# A nanobody against a HigA family antidote protein

The target is an addiction module antidote protein of the HigA family from Leptolyngbyaceae, possibly a single domain of it. The site is a largely helical surface with adjoining loops, and the binder is a nanobody of 116 residues.

Target sequence: MTETRFNHLPLCDRPMPAAEVIKDMYMEDMSGAQLATAIDVSASTVSRMLNGKSALTPELAIKICAHIGGSPAVLMRIETEYRLAIAQLETDTSKIKPRELVTA

Starting nanobody: QVQLVESGGGLVQPGGRLRLSCAASGFTSPILFMQWYRQSPGTERELVAAILSSDGFTDYGDSVKGRFTISRDNAKTTVYLEMNSLKPEDTATYYCSAWARRRQYWGRGTQVTVSS

In silico complex, binder last:
């Protein structure tokens, strides 16, 4: 899914899913199916992540980086920032009240 | 012209310290993250450290964790690698790398030699 709700931000501040980084950094030379075979994961699992139908998981990030290089921690940070940003746009908290702290 | 220029390498005794720098210039797109890799002859390149441009989040290879620190200047165009408690095993060519848009860019490398 191409997200445009952050276009008002400078490019370096726009959140993006880790899937786009993975596709752009290392997937010029292989297909998602080839990646799935290389890391011993079902083609469906890789396809869903690359197409935005599922989030990148820590286990998948570790396996991908073992094959194509890079840092799974950085990829997970990117993914978490993206998912939180999307969730903040879509989650209504107006009916949730902060907990009252007990005063001394 | 996109350039990554490493500096600060040299010869140091075991237990010593060095500070590497990587100056980025000529980028027309924002850098998403920068990394340090190292390679000894006959081995594969090994990730040493990474820093995410958006919030400064850092990651390190297991062999250097606790001894090396990656950081950046306020303009986010120069990254540093502070190397402490250096060991002979740290001897390698150290390469700076940056990812911007659809490309990973590499510097020419700087040599670090740790020897008695």

Numbering runs sequentially along each chain rather than by an antibody scheme. All structures and outcomes here came from model predictions, not experiments. Each variant was made from the incumbent, the best design up to that point, and compared with it.

## CDR1 and CDR2 against the helices

The first variant, P30G with F57I and Q104K, was predicted to bind far worse. In the starting design, Pro30 lay against the target's Cys12, and Phe57 covered its Ala73, Val74 and Arg77. Smaller side chains may have left these surfaces exposed, but the variant could not be placed reliably.

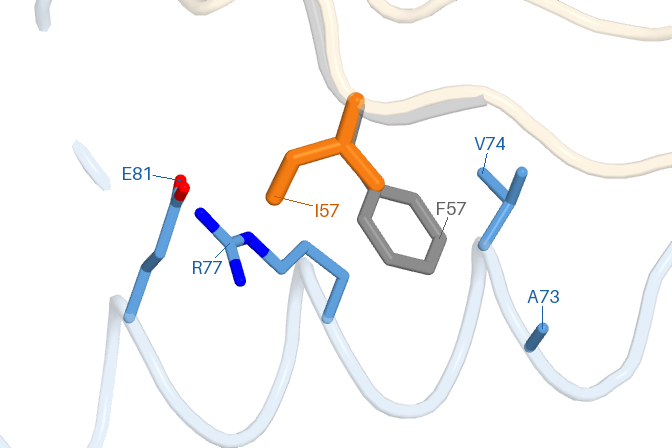
F57I laid onto the earlier pose near target Ala73, Val74 and Arg77, with the old side chain gray, the new one orange and target residues blue. Throughout, dashed lines are the polar contacts of just the one model drawn; the text goes by what most predictions agree on, which may be fewer bonds.

D55N with D59T was predicted to impair binding severely. Asp55 had formed a salt bridge with the target's Arg77, and Asp59 a hydrogen bond with its Ser71. The pose became uncertain, and removing both carboxylates plausibly cost more than relieving Asp55's repulsion with target Glu81 could repay.

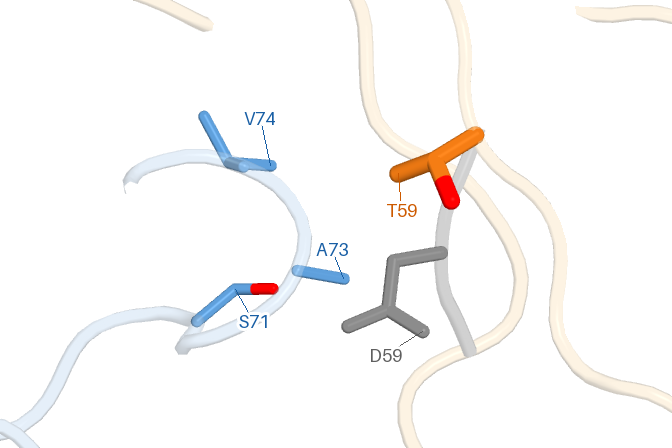
D59T beside target Ser71, Ala73 and Val74.

Predicted affinity fell steeply with F57A and D59Y. Alanine removed the ring that had covered the target's helix, while tyrosine put bulk where a compact aspartate had met target Ser71. With no dependable pose, either could have been responsible.

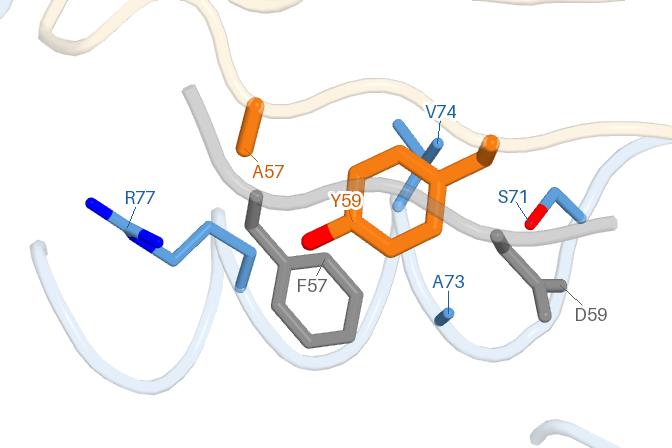
D59Y and F57A with target Ser71, Ala73, Val74 and Arg77.

F33P and W99R together were predicted to destabilize the complex. Both original rings had rested on the target's Val21 and Met25, a greasy patch that proline and a charged arginine would probably cover poorly. Their placement remained uncertain.

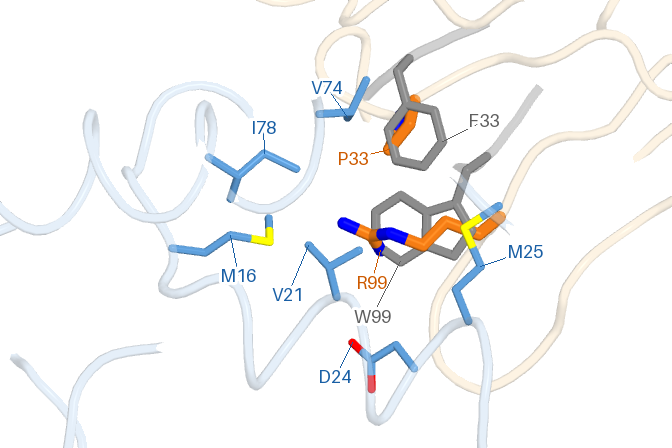
W99R and F33P near target Val21, Asp24, Met25 and Val74.

Combining D55T, D59Y and R102G was predicted to be strongly deleterious. It removed the side chains that formed salt bridges with the target's Arg77 and Asp24, along with the partner of its Ser71. No trustworthy pose emerged to apportion the damage.

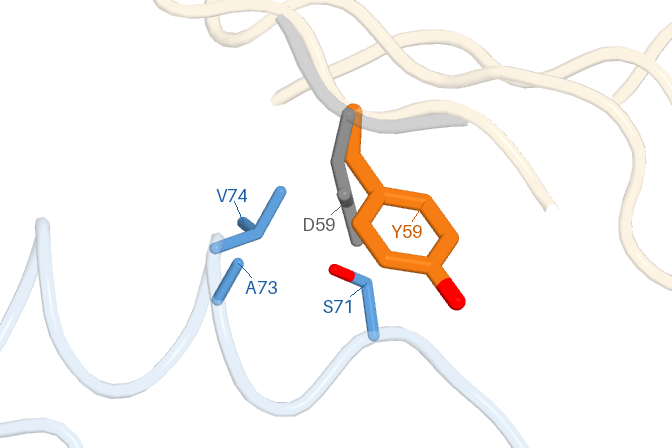
D59Y laid onto the earlier pose beside target Ser71, Ala73 and Val74.

A variant carrying P30M, F33Y and L52Y was predicted to bind much worse. Phe33 had sat among nonpolar target side chains, and Leu52 against target Arg77 and Ile78. Extra bulk and hydroxyl groups may have fitted badly, though the pose was too doubtful to tell.

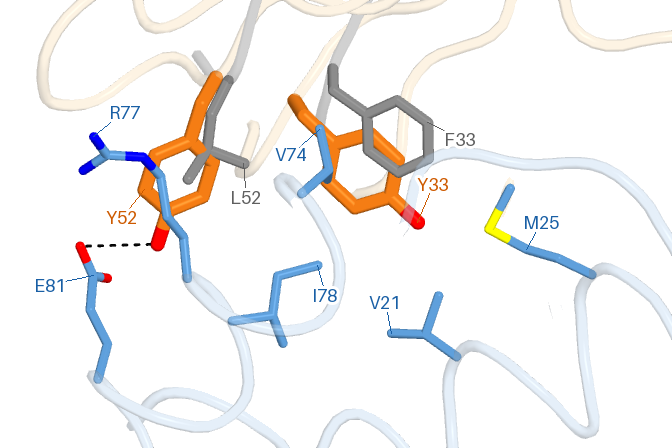
F33Y and L52Y near target Val21, Met25, Arg77 and Ile78.

With L32F and L52I, predicted affinity fell. Leu32 had only grazed the target's Met16, Val21 and Ile78, whereas Leu52 had been well seated. Both edits preserved hydrophobicity, suggesting that shape mattered, but no reliable pose was available to confirm this.

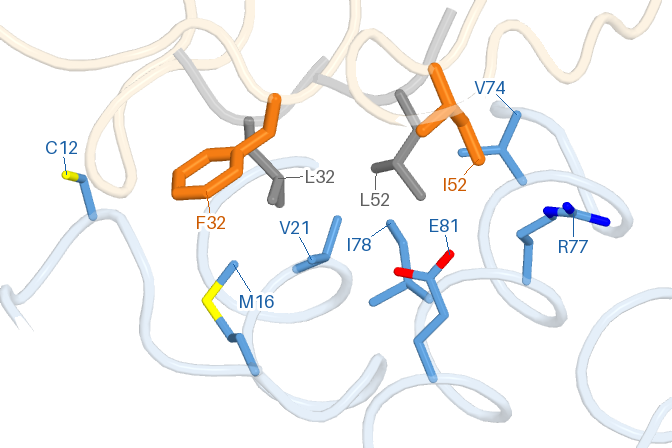
L52I and L32F near target Met16, Val21, Arg77 and Ile78.

A50P, L52G and F57Y were predicted to destabilize the complex greatly, and the starting design remained the incumbent. Glycine erased Leu52's packing surface, and proline may have distorted the strand near target Val74. The pose was unresolved, so little could be inferred about Tyr57 itself.

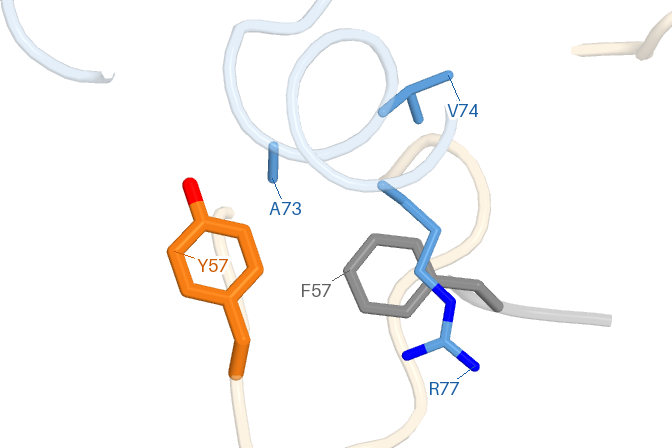
F57Y laid onto the earlier pose near target Ala73, Val74 and Arg77.

## The rim of the site and CDR3

S54R with Q104M was predicted to improve binding. Ser54 had scarcely reached the target's Glu81, but arginine formed a salt bridge with it and a hydrogen bond to the backbone of target Arg14. Met104 settled against target Met25, which glutamine had only brushed. Either gain could have helped, even though the binder's Arg102 lost its salt bridge to target Asp24. Both edits were carried forward.

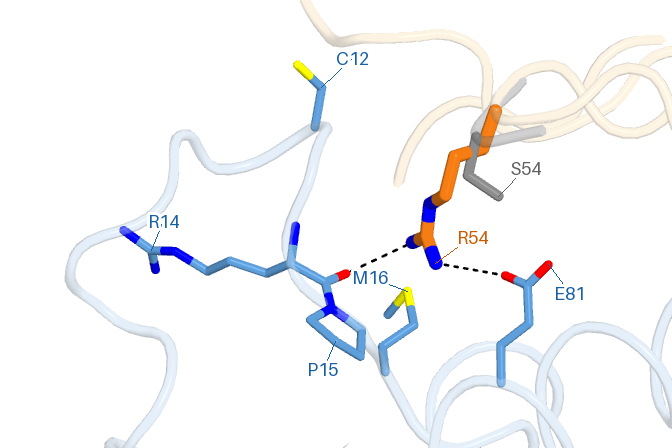
S54R near target Arg14 and Glu81.

Predicted affinity rose with A98S and W99Y, and this variant became the incumbent. Tryptophan had lain against the target's Val21, Asp24 and Met25. Tyrosine traded Met25 for Met16 and added a hydrogen bond to Asp24, while the binder's Arg102 gained salt bridges to target Glu20 and Asp24. Position 98 made no lasting contact, so tyrosine seemed the likelier contributor, although it was not tested alone.

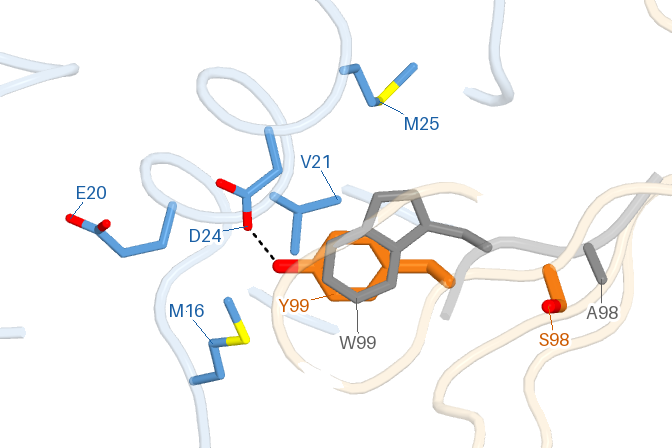
W99Y and A98S near target Met16, Glu20, Val21, Asp24 and Met25.

The combination of S53M, S98A and A100Y was predicted to be beneficial. None of these positions touched the target consistently, before or after, and Pro30 lost a contact with target Leu11, so the contacts did not explain the gain. All the edits were kept, returning position 98 to alanine.

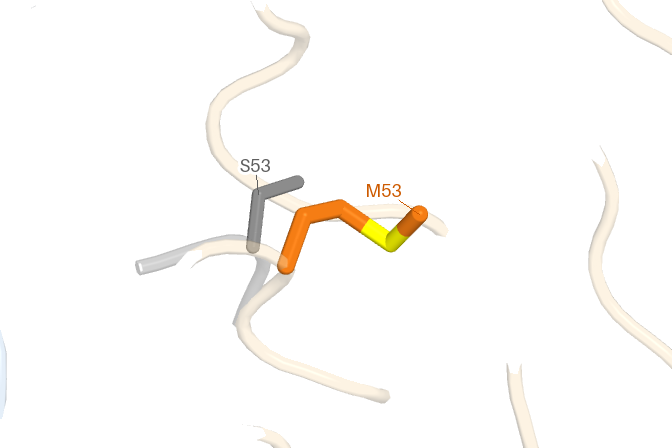
S53M, with no target residue close enough to be drawn.

## Position 99 and the CDR2 face

L52H with Y99I was predicted to bind far worse. His52 hydrogen-bonded to target Glu81 but gave up leucine's packing on Arg77 and Ile78. Ile99 touched target Val21 and Ile78, losing Met16 and the hydrogen bond to Asp24. The whole binder shifted: its Phe33 left target Val21, and its Tyr37 lost a hydrogen bond to the backbone of target Gly70. The replacement contacts apparently did not compensate.

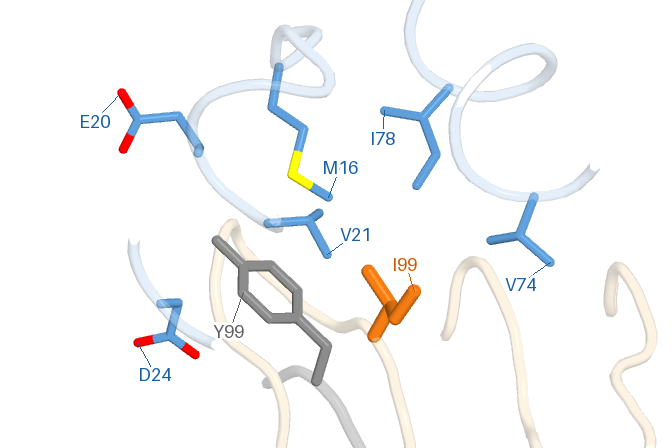
Y99I near target Met16, Val21, Asp24 and Ile78.

R54S and Y99F were predicted to impair binding. Serine gave up the salt bridge to target Glu81. Phenylalanine preserved the ring's packing and added target Met25, but could not hydrogen-bond to Asp24. Either polar loss might account for the decline.

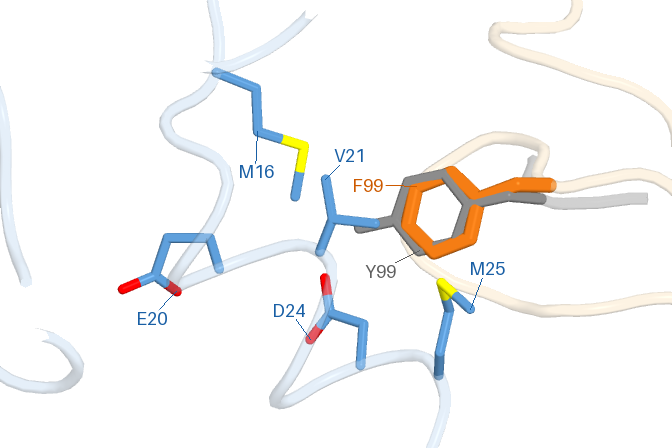
Y99F with target Met16, Val21, Asp24 and Met25.

Predicted affinity dropped with L52F and F57Q. Phe52 retained leucine's contacts and extended to target Glu81, while Gln57 kept target Arg77 but let go of Ala73 and Val74. Uncovering that nonpolar patch was a plausible cost, even with the binder's Asp55 no longer close to Glu81.

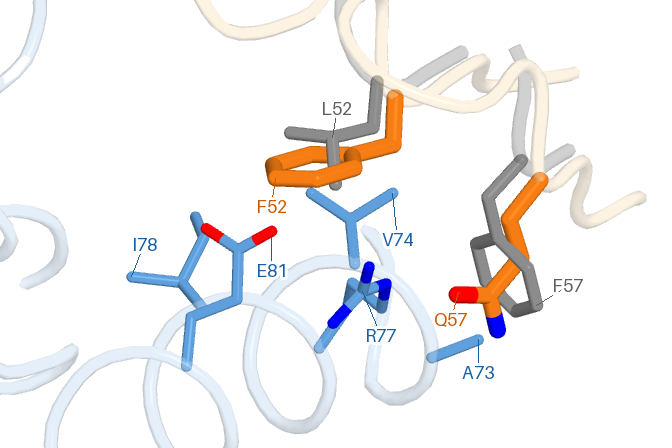
L52F and F57Q with target Ala73, Val74, Arg77, Ile78 and Glu81.

Y99Q paired with R101K was predicted to be highly deleterious. Glutamine still hydrogen-bonded to target Asp24, but the ring's packing on Met16 and Val21 vanished, and the binder's Leu32 came away from target Ile78. Lys101 made firmer contact with target Leu11. The hydrogen bond alone was apparently no substitute for tyrosine.

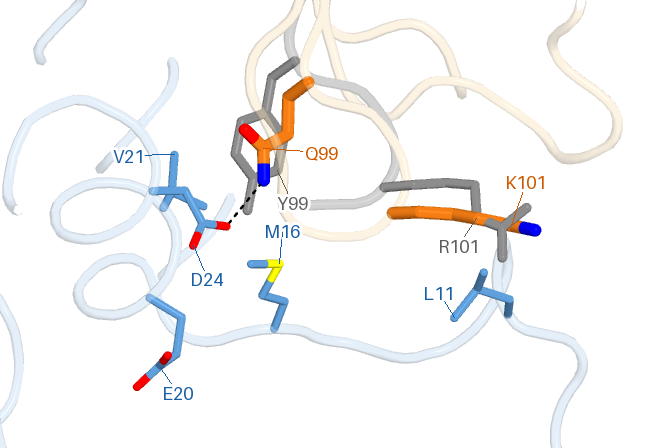
Y99Q and R101K near target Leu11, Met16, Val21 and Asp24.

The variant with L32H and R54P was predicted to bind worse. His32 still rested on target Ile78, though it was more polar than leucine, while Pro54 lost steady contact with the target. As with R54S, the Glu81 salt bridge disappeared, supporting its value without isolating it.

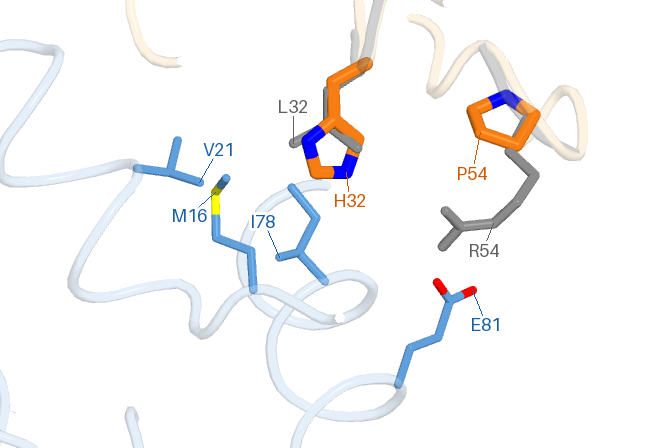
L32H and R54P near target Val21, Ile78 and Glu81.

L52W, F57M and D59L were predicted to destabilize the complex severely. They enlarged the side chain facing target Ile78, removed the ring over Ala73 and Val74, and eliminated the hydrogen-bond partner of Ser71. No credible pose remained, so crowding and lost polarity were only possible explanations.

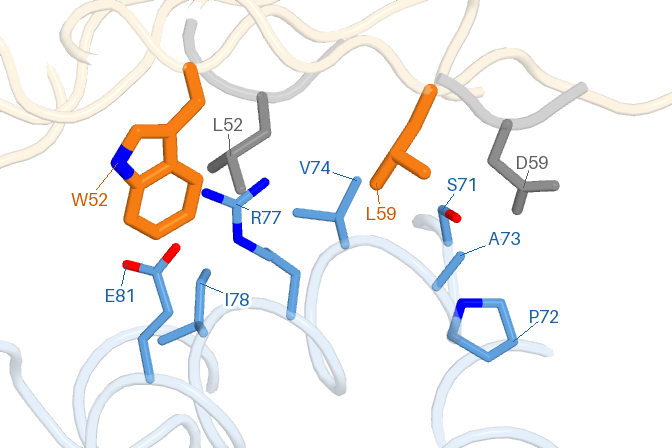
L52W and D59L near target Ser71, Ala73, Arg77 and Ile78.

With Y99F and R101K, predicted affinity declined. Phe99 again kept its packing and reached target Met25 without hydrogen-bonding to Asp24. Lys101 made no steady contact, and the binder's Tyr37 gained a hydrogen bond to target Tyr26. That both Phe99 variants fared worse suggested the hydroxyl mattered, though each carried another edit.

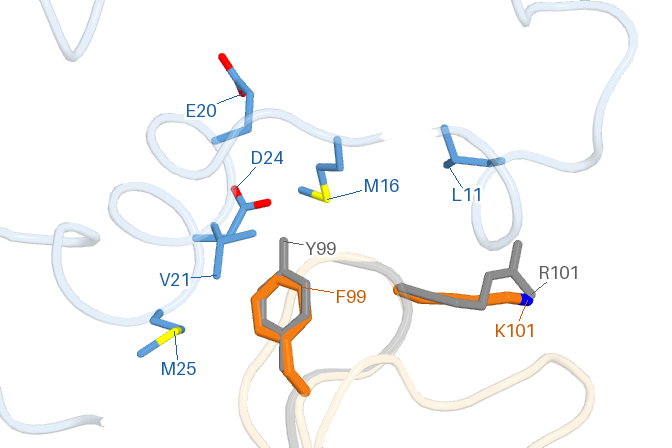
Y99F and R101K near target Leu11, Met16, Val21, Asp24 and Met25.

## The whole interface

The best design overall carried S53M, S54R, W99Y, A100Y and Q104M relative to the start. It was predicted to bind far better than the starting nanobody, with a confidently modelled interface.

Final nanobody: QVQLVESGGGLVQPGGRLRLSCAASGFTSPILFMQWYRQSPGTERELVAAILMRDGFTDYGDSVKGRFTISRDNAKTTVYLEMNSLKPEDTATYYCSAYYRRRMYWGRGTQVTVSS

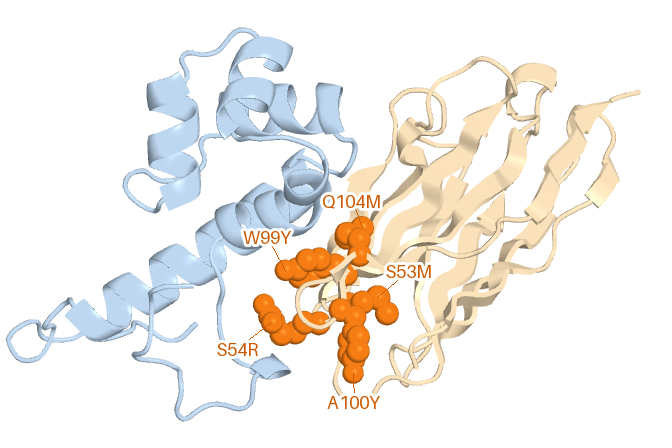
The final complex, with the target pale blue, the binder pale orange and side chains that differ from the start as orange spheres.

The predictions favored a hydrophobic center bordered by matched polar groups, though edits always came in groups and individual roles remain inferences. At the center, they favored the binder's Phe33 on target Val21, Val74 and Ile78, Leu52 on Arg77 and Ile78, and Phe57 over Ala73, Val74 and Arg77. Position 99 was best served by tyrosine, which both covered target Met16 and Val21 and hydrogen-bonded to Asp24. The binder's Pro30, Leu32 and Met104 extended the nonpolar contact.

Around the edge, the favored design placed Arg54 opposite target Glu81, Asp55 opposite Arg77, Asp59 beside Ser71, and Arg102 opposite Glu20 and Asp24. Met53 and Tyr100 accompanied a predicted gain but had no clear interface role.

The predictions argued against stripping the central aromatic rings, reshaping Leu52, replacing Asp59 with bulky or nonpolar residues, removing the paired charges, or keeping only the ring or only the hydrogen bond at position 99.